Mutating a minibinder against ketohydroxyglutarate aldolase

The target is ketohydroxyglutarate aldolase from Nesterenkonia.

Target sequence: MTEQEWVVTVADVYLTHLDDVIADLESVGFRPSGVLRSLGQVTGCTSAAHASADSVRGALASVTGVTAVDAVHRYRAAPPDADIQ

Starting binder sequence: SNNESEFDFYYIQAIIKELVKKKAKKGFSIDEMVKIFIKAMEEYDGKPEYSEEEIKEMMTEAYKEYLKEQQQ

All structures and effects on binding described here are computed predictions, not laboratory measurements.

The first design carries Leu19Met, at a leucine in the binder's first helix that only grazes the target's Leu39 and Gln41. It ranks level with the starting binder, which remains the template. Methionine rests more fully against Leu39, but to no evident benefit.

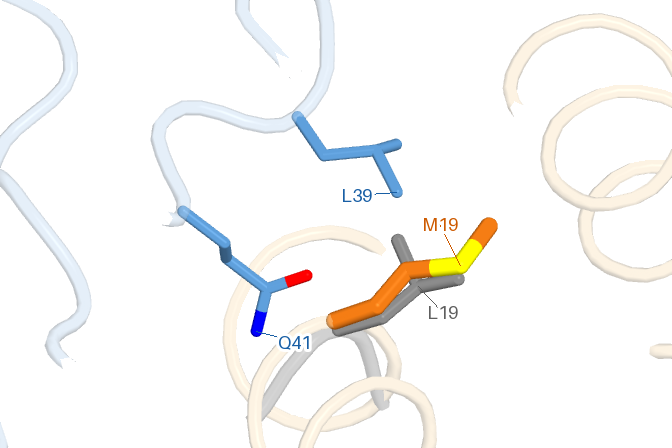
Leu19Met near the target's Leu39 and Gln41, with the old side chain in gray, the new one in orange and target residues in blue. Each close-up shows one of several predicted models, with close polar atoms joined by dashes; the discussion ignores those that don't recur across predictions.

Phe7Tyr/Ala14Ile changes a loop phenylalanine lying against the target's Leu36 and a first-helix alanine touching its Val7. The modelled interface improves, and this becomes the template. Tyr7 keeps the Leu36 contact and hydrogen-bonds to the target's Thr43, while Ile14 spans the target's Val7, Asp70 and Val72. A few contacts elsewhere are lost. The new hydroxyl and the fuller hydrophobic cover could each help, but their shares cannot be separated.

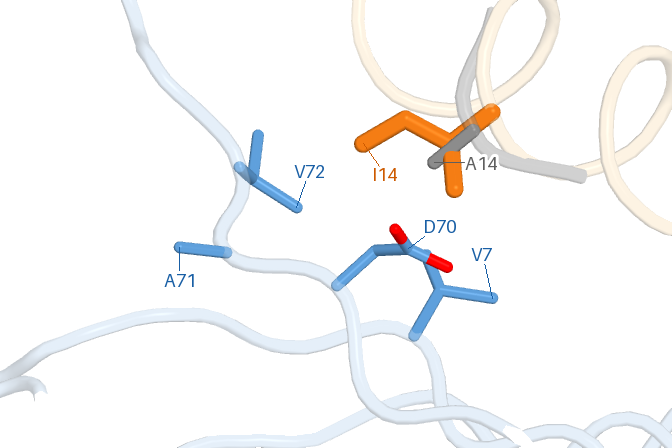
Ala14Ile with the target's Val7, Asp70, Ala71 and Val72.

Leu19Phe puts an aromatic ring where the template's leucine touches the target's Leu39. The design ranks worse. The ring also meets Leu39, but the binder's Tyr7 loses its hold on the target's Leu36 and Thr43, suggesting that rigid bulk here shifts how the binder sits.

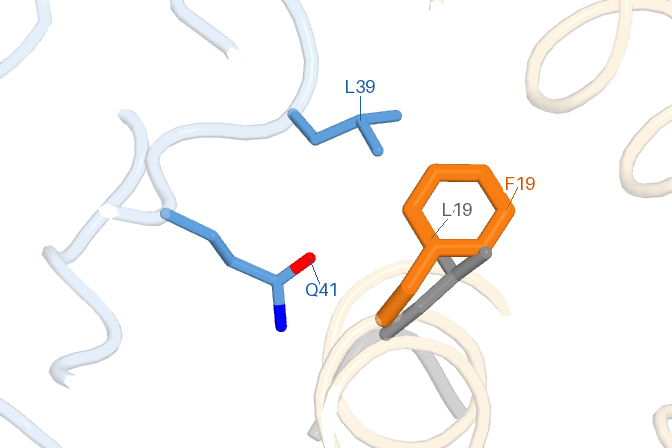
Leu19Phe beside the target's Leu39 and Gln41.

Ser5Met replaces a serine in the binder's N-terminal loop that has no consistent partner on the target. Predicted affinity rises, and the mutation joins the template. Met5 lies against the target's Ser33, and their backbones form a hydrogen bond. The binder's Asn3 and Tyr10 also gain hydrogen bonds to the target backbone, at Val35 and Arg74 respectively. The longer side chain may help settle a loose loop against the strand.

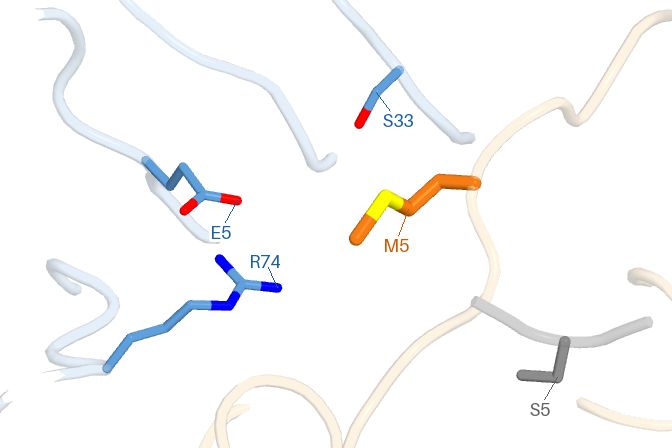
Ser5Met with the target's Glu5, Ser33 and Arg74, the old binder superimposed on the new pose.

Leu19Met is now tried on this template, where the leucine again just brushes the target's Leu39 and Gln41. The ranking is essentially unchanged, so leucine stays. As before, methionine makes firmer contact with Leu39, which seems to count for little.

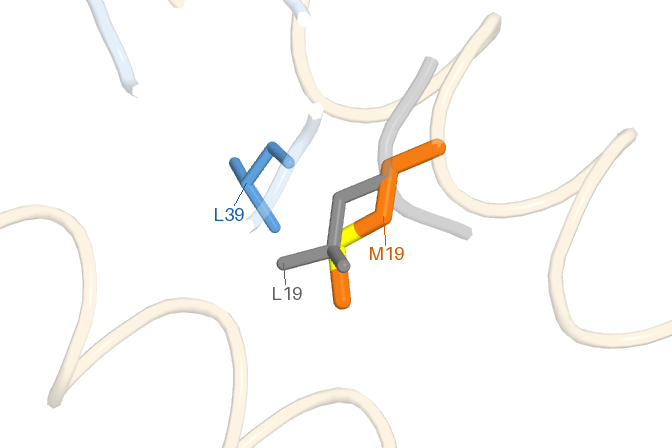
Leu19Met next to the target's Leu39.

Asp8Asn/Glu18Arg alters two acidic binder residues. Asp8, in the loop, forms a salt bridge with the target's Arg74; Glu18, in the first helix, touches the target's Thr9 and like-charged Asp70. The design scores far below the template. Arg18 does pair with Asp70 and reach the target's Ala68, but it leaves Thr9, and Asn8 hardly reaches Arg74. The lost bridge may outweigh the new one, though either mutation could be responsible.

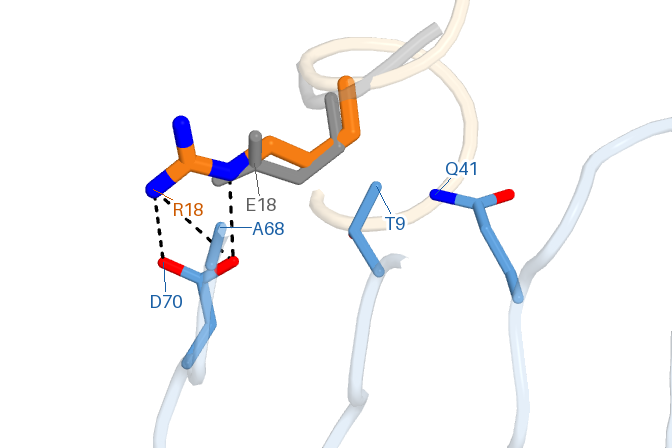
Glu18Arg among the target's Thr9, Gln41, Ala68 and Asp70.

Lys17Arg keeps the positive charge of a first-helix lysine that is salt-bridged to the target's Asp70. The prediction comes out about even, and the template is kept. Arg17 finds no stable partner, while the binder's Lys23 gains a bridge to the target's Asp12, which may offset the loss.

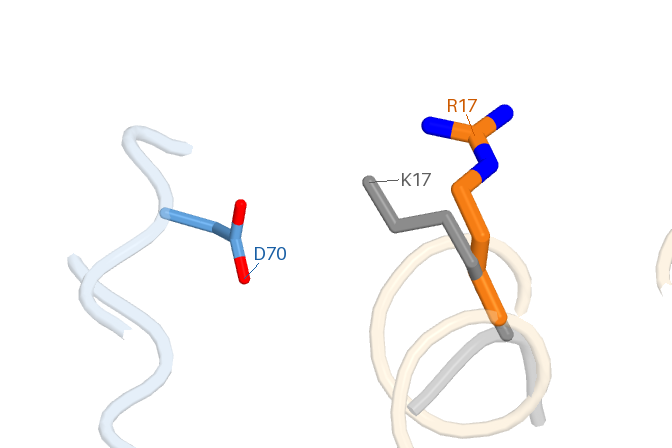
Lys17Arg and the target's Asp70.

In the second helix, Tyr44Ser removes a ring that lies over the target's Gly34 and Leu36. The modelled interface deteriorates. Serine only skims the target's Val35 and Leu36, and is probably too small to cover this strand, even with the binder's Met41 now reaching Leu36.

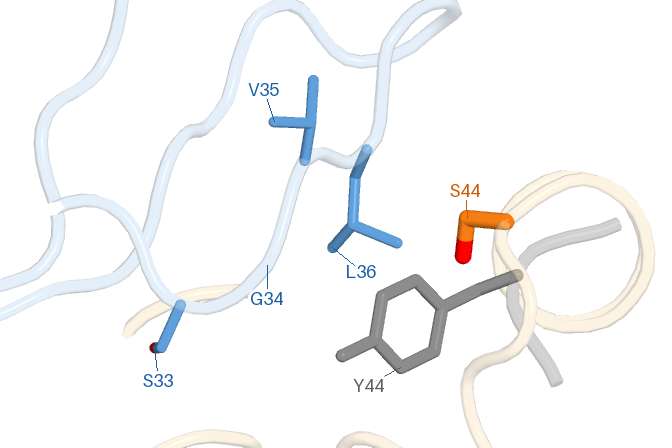
Tyr44Ser along the target's Ser33, Gly34, Val35 and Leu36.

Tyr11Asp changes a first-helix tyrosine that hydrogen-bonds to the target's Glu5 and also nestles against its Val7, Thr43 and Val72. Predicted affinity falls sharply. Aspartate retains only the Val72 contact. The likely cost is both the missing ring and a negative charge placed near valines and the acidic Glu5.

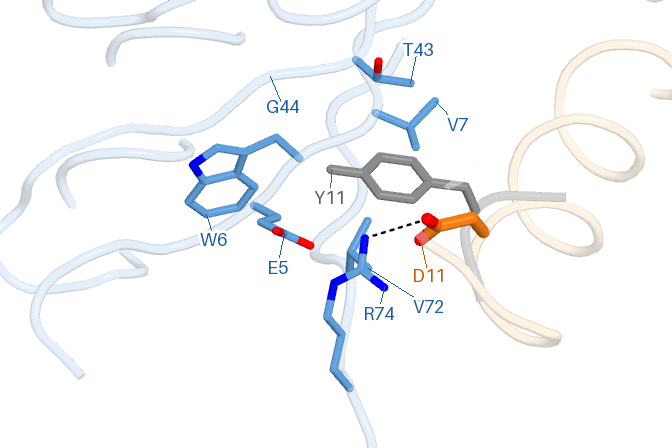
Tyr11Asp with target residues including Glu5, Val7, Thr43 and Val72.

Leu19Thr/Lys22Arg lies farther along the first helix. Leu19 has only glancing contacts, whereas Lys22 forms a salt bridge with the target's Asp12 and hydrogen-bonds to the backbone of its Val10 and Leu39. The pair comes out far behind in the prediction. Thr19 remains marginal; Arg22 keeps the bridge and touches the target's Thr9, but loses the backbone bonds. Lysine's compact ammonium group may fit between those carbonyls better than a flat guanidinium, although the threonine could share the blame.

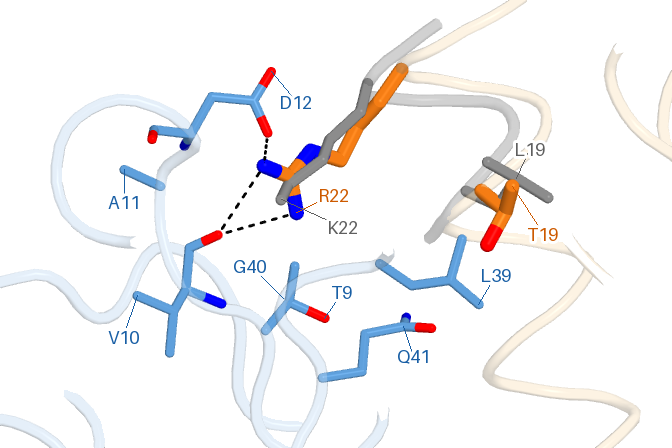
Leu19Thr/Lys22Arg with target residues including Thr9, Val10, Asp12, Leu39 and Gln41.

Ile15Tyr enlarges a first-helix residue that sits against the target's Leu36 and Gln41, with a backbone hydrogen bond to the latter. It ranks far worse than the template. Tyrosine extends to the target's Val7 and Thr43, yet that hydrogen bond disappears, as do contacts made by the binder's Asn3, Met5 and Tyr7. The ring probably crowds the site and displaces the loop.

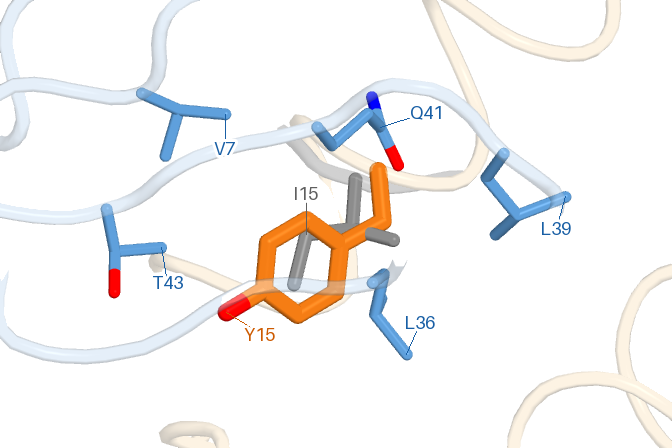
Ile15Tyr amid the target's Val7, Leu36, Leu39, Gln41 and Thr43.

Glu43Asn shortens and neutralizes a second-helix glutamate that scarcely reaches the target's Ser38. This design scores below the template. Asn43 has no lasting contact, and the binder's Asn3 and Met5 lose interactions with the target. The local contacts do not explain the result.

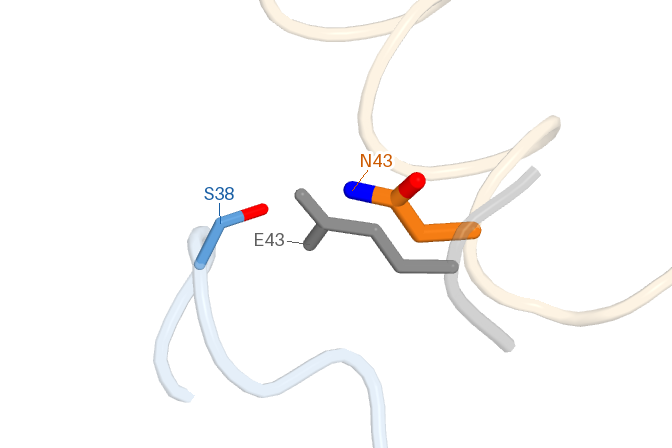
Glu43Asn near the target's Ser38.

Asp8Gly removes the loop side chain that pairs with the target's Arg74. The modelled interface deteriorates severely. Glycine offers nothing in its place, and the binder's Asn3, Met5 and Tyr7 all lose contacts. This fits the idea that the salt bridge anchors the loop, as Asp8Asn/Glu18Arg suggests, though glycine's flexibility may add to the cost.

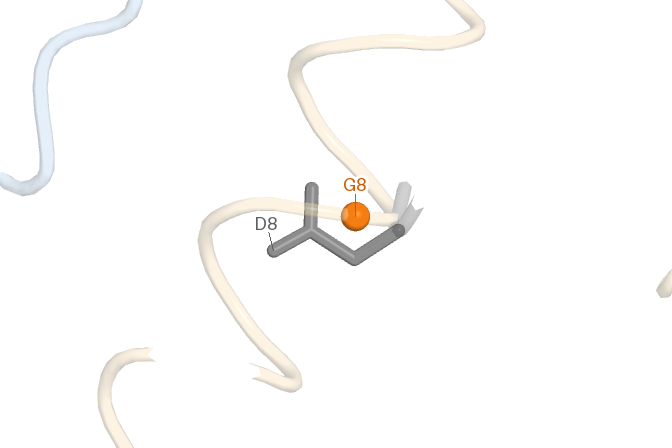
Asp8Gly, with the old binder superimposed on the new pose and no target residue close enough to draw.

Tyr10Ile replaces a first-helix tyrosine that leans on the target's Arg74 and hydrogen-bonds to its backbone. The design comes out ahead in the prediction and becomes the template. Ile10 still touches Arg74 without the hydrogen bond, and the binder's Lys23 gains a salt bridge with the target's Asp12. A compact nonpolar side chain appears sufficient here, but the contacts give no clear reason for the gain.

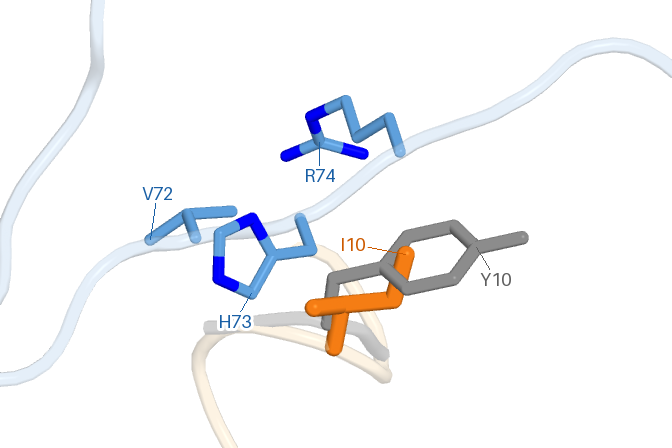
Tyr10Ile beside the target's Val72, His73 and Arg74.

Tyr44Ala trims the second-helix tyrosine, which in this template covers the target's Gly34, Val35 and Leu36. Predicted affinity falls. Alanine, like serine, makes only faint contact with Val35 and Leu36. Since polar and nonpolar small residues both fall short, the ring's broad surface is probably what matters.

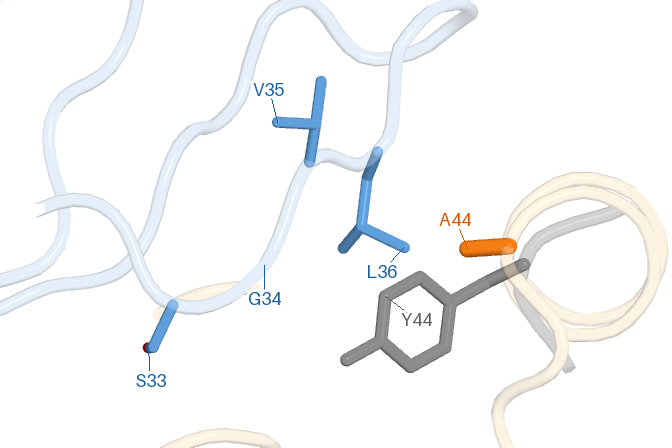
Tyr44Ala along the target's Ser33, Gly34, Val35 and Leu36.

Lys17Arg returns on the updated template, where the lysine still pairs with the target's Asp70. The two designs rank about equally, and lysine is retained. Arginine only brushes Asp70, with no compensating contact this time, so that salt bridge seems to contribute little.

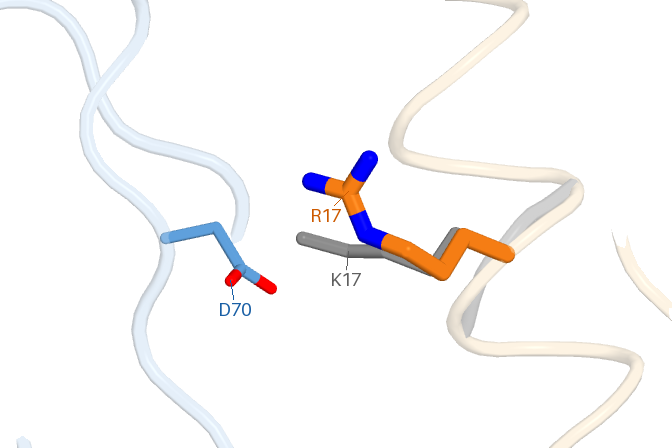
Lys17Arg next to the target's Asp70.

The best design overall carries Ser5Met/Phe7Tyr/Tyr10Ile/Ala14Ile. It ranks far better than the starting binder, and its interface is predicted with confidence.

Final binder sequence: SNNEMEYDFIYIQIIIKELVKKKAKKGFSIDEMVKIFIKAMEEYDGKPEYSEEEIKEMMTEAYKEYLKEQQQ

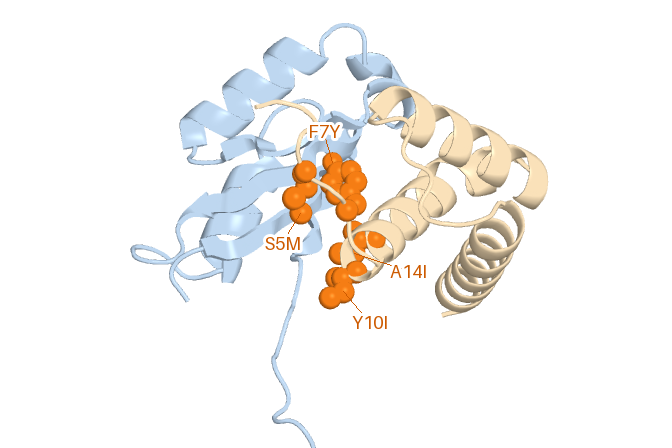
The whole final complex, with the target in pale blue, the binder in pale orange and side chains that differ from the start as orange spheres.

Against this target, the predictions favor a binder that covers the strand surface formed by the target's Val7, Leu36, Thr43 and Val72 with well-fitted aromatic and aliphatic side chains. On the binder, that means tyrosines at 11 and 44, isoleucine at 15, and Tyr7 with Ile14, which are supported only as a pair. Methionine at 5, against the target's Ser33, and isoleucine at 10, against its Arg74, each improve the modelled interface further.

Around that surface, the predictions favor the binder's Asp8 facing the target's Arg74 and, less certainly, its Lys22 reaching the target's Asp12 and nearby backbone. Binder position 17 accepts lysine or arginine, and 19 accepts leucine or methionine. The predictions argue against tyrosine at 15, phenylalanine at 19, aspartate at 11, glycine at 8, small residues at 44 and, for unclear reasons, asparagine at 43.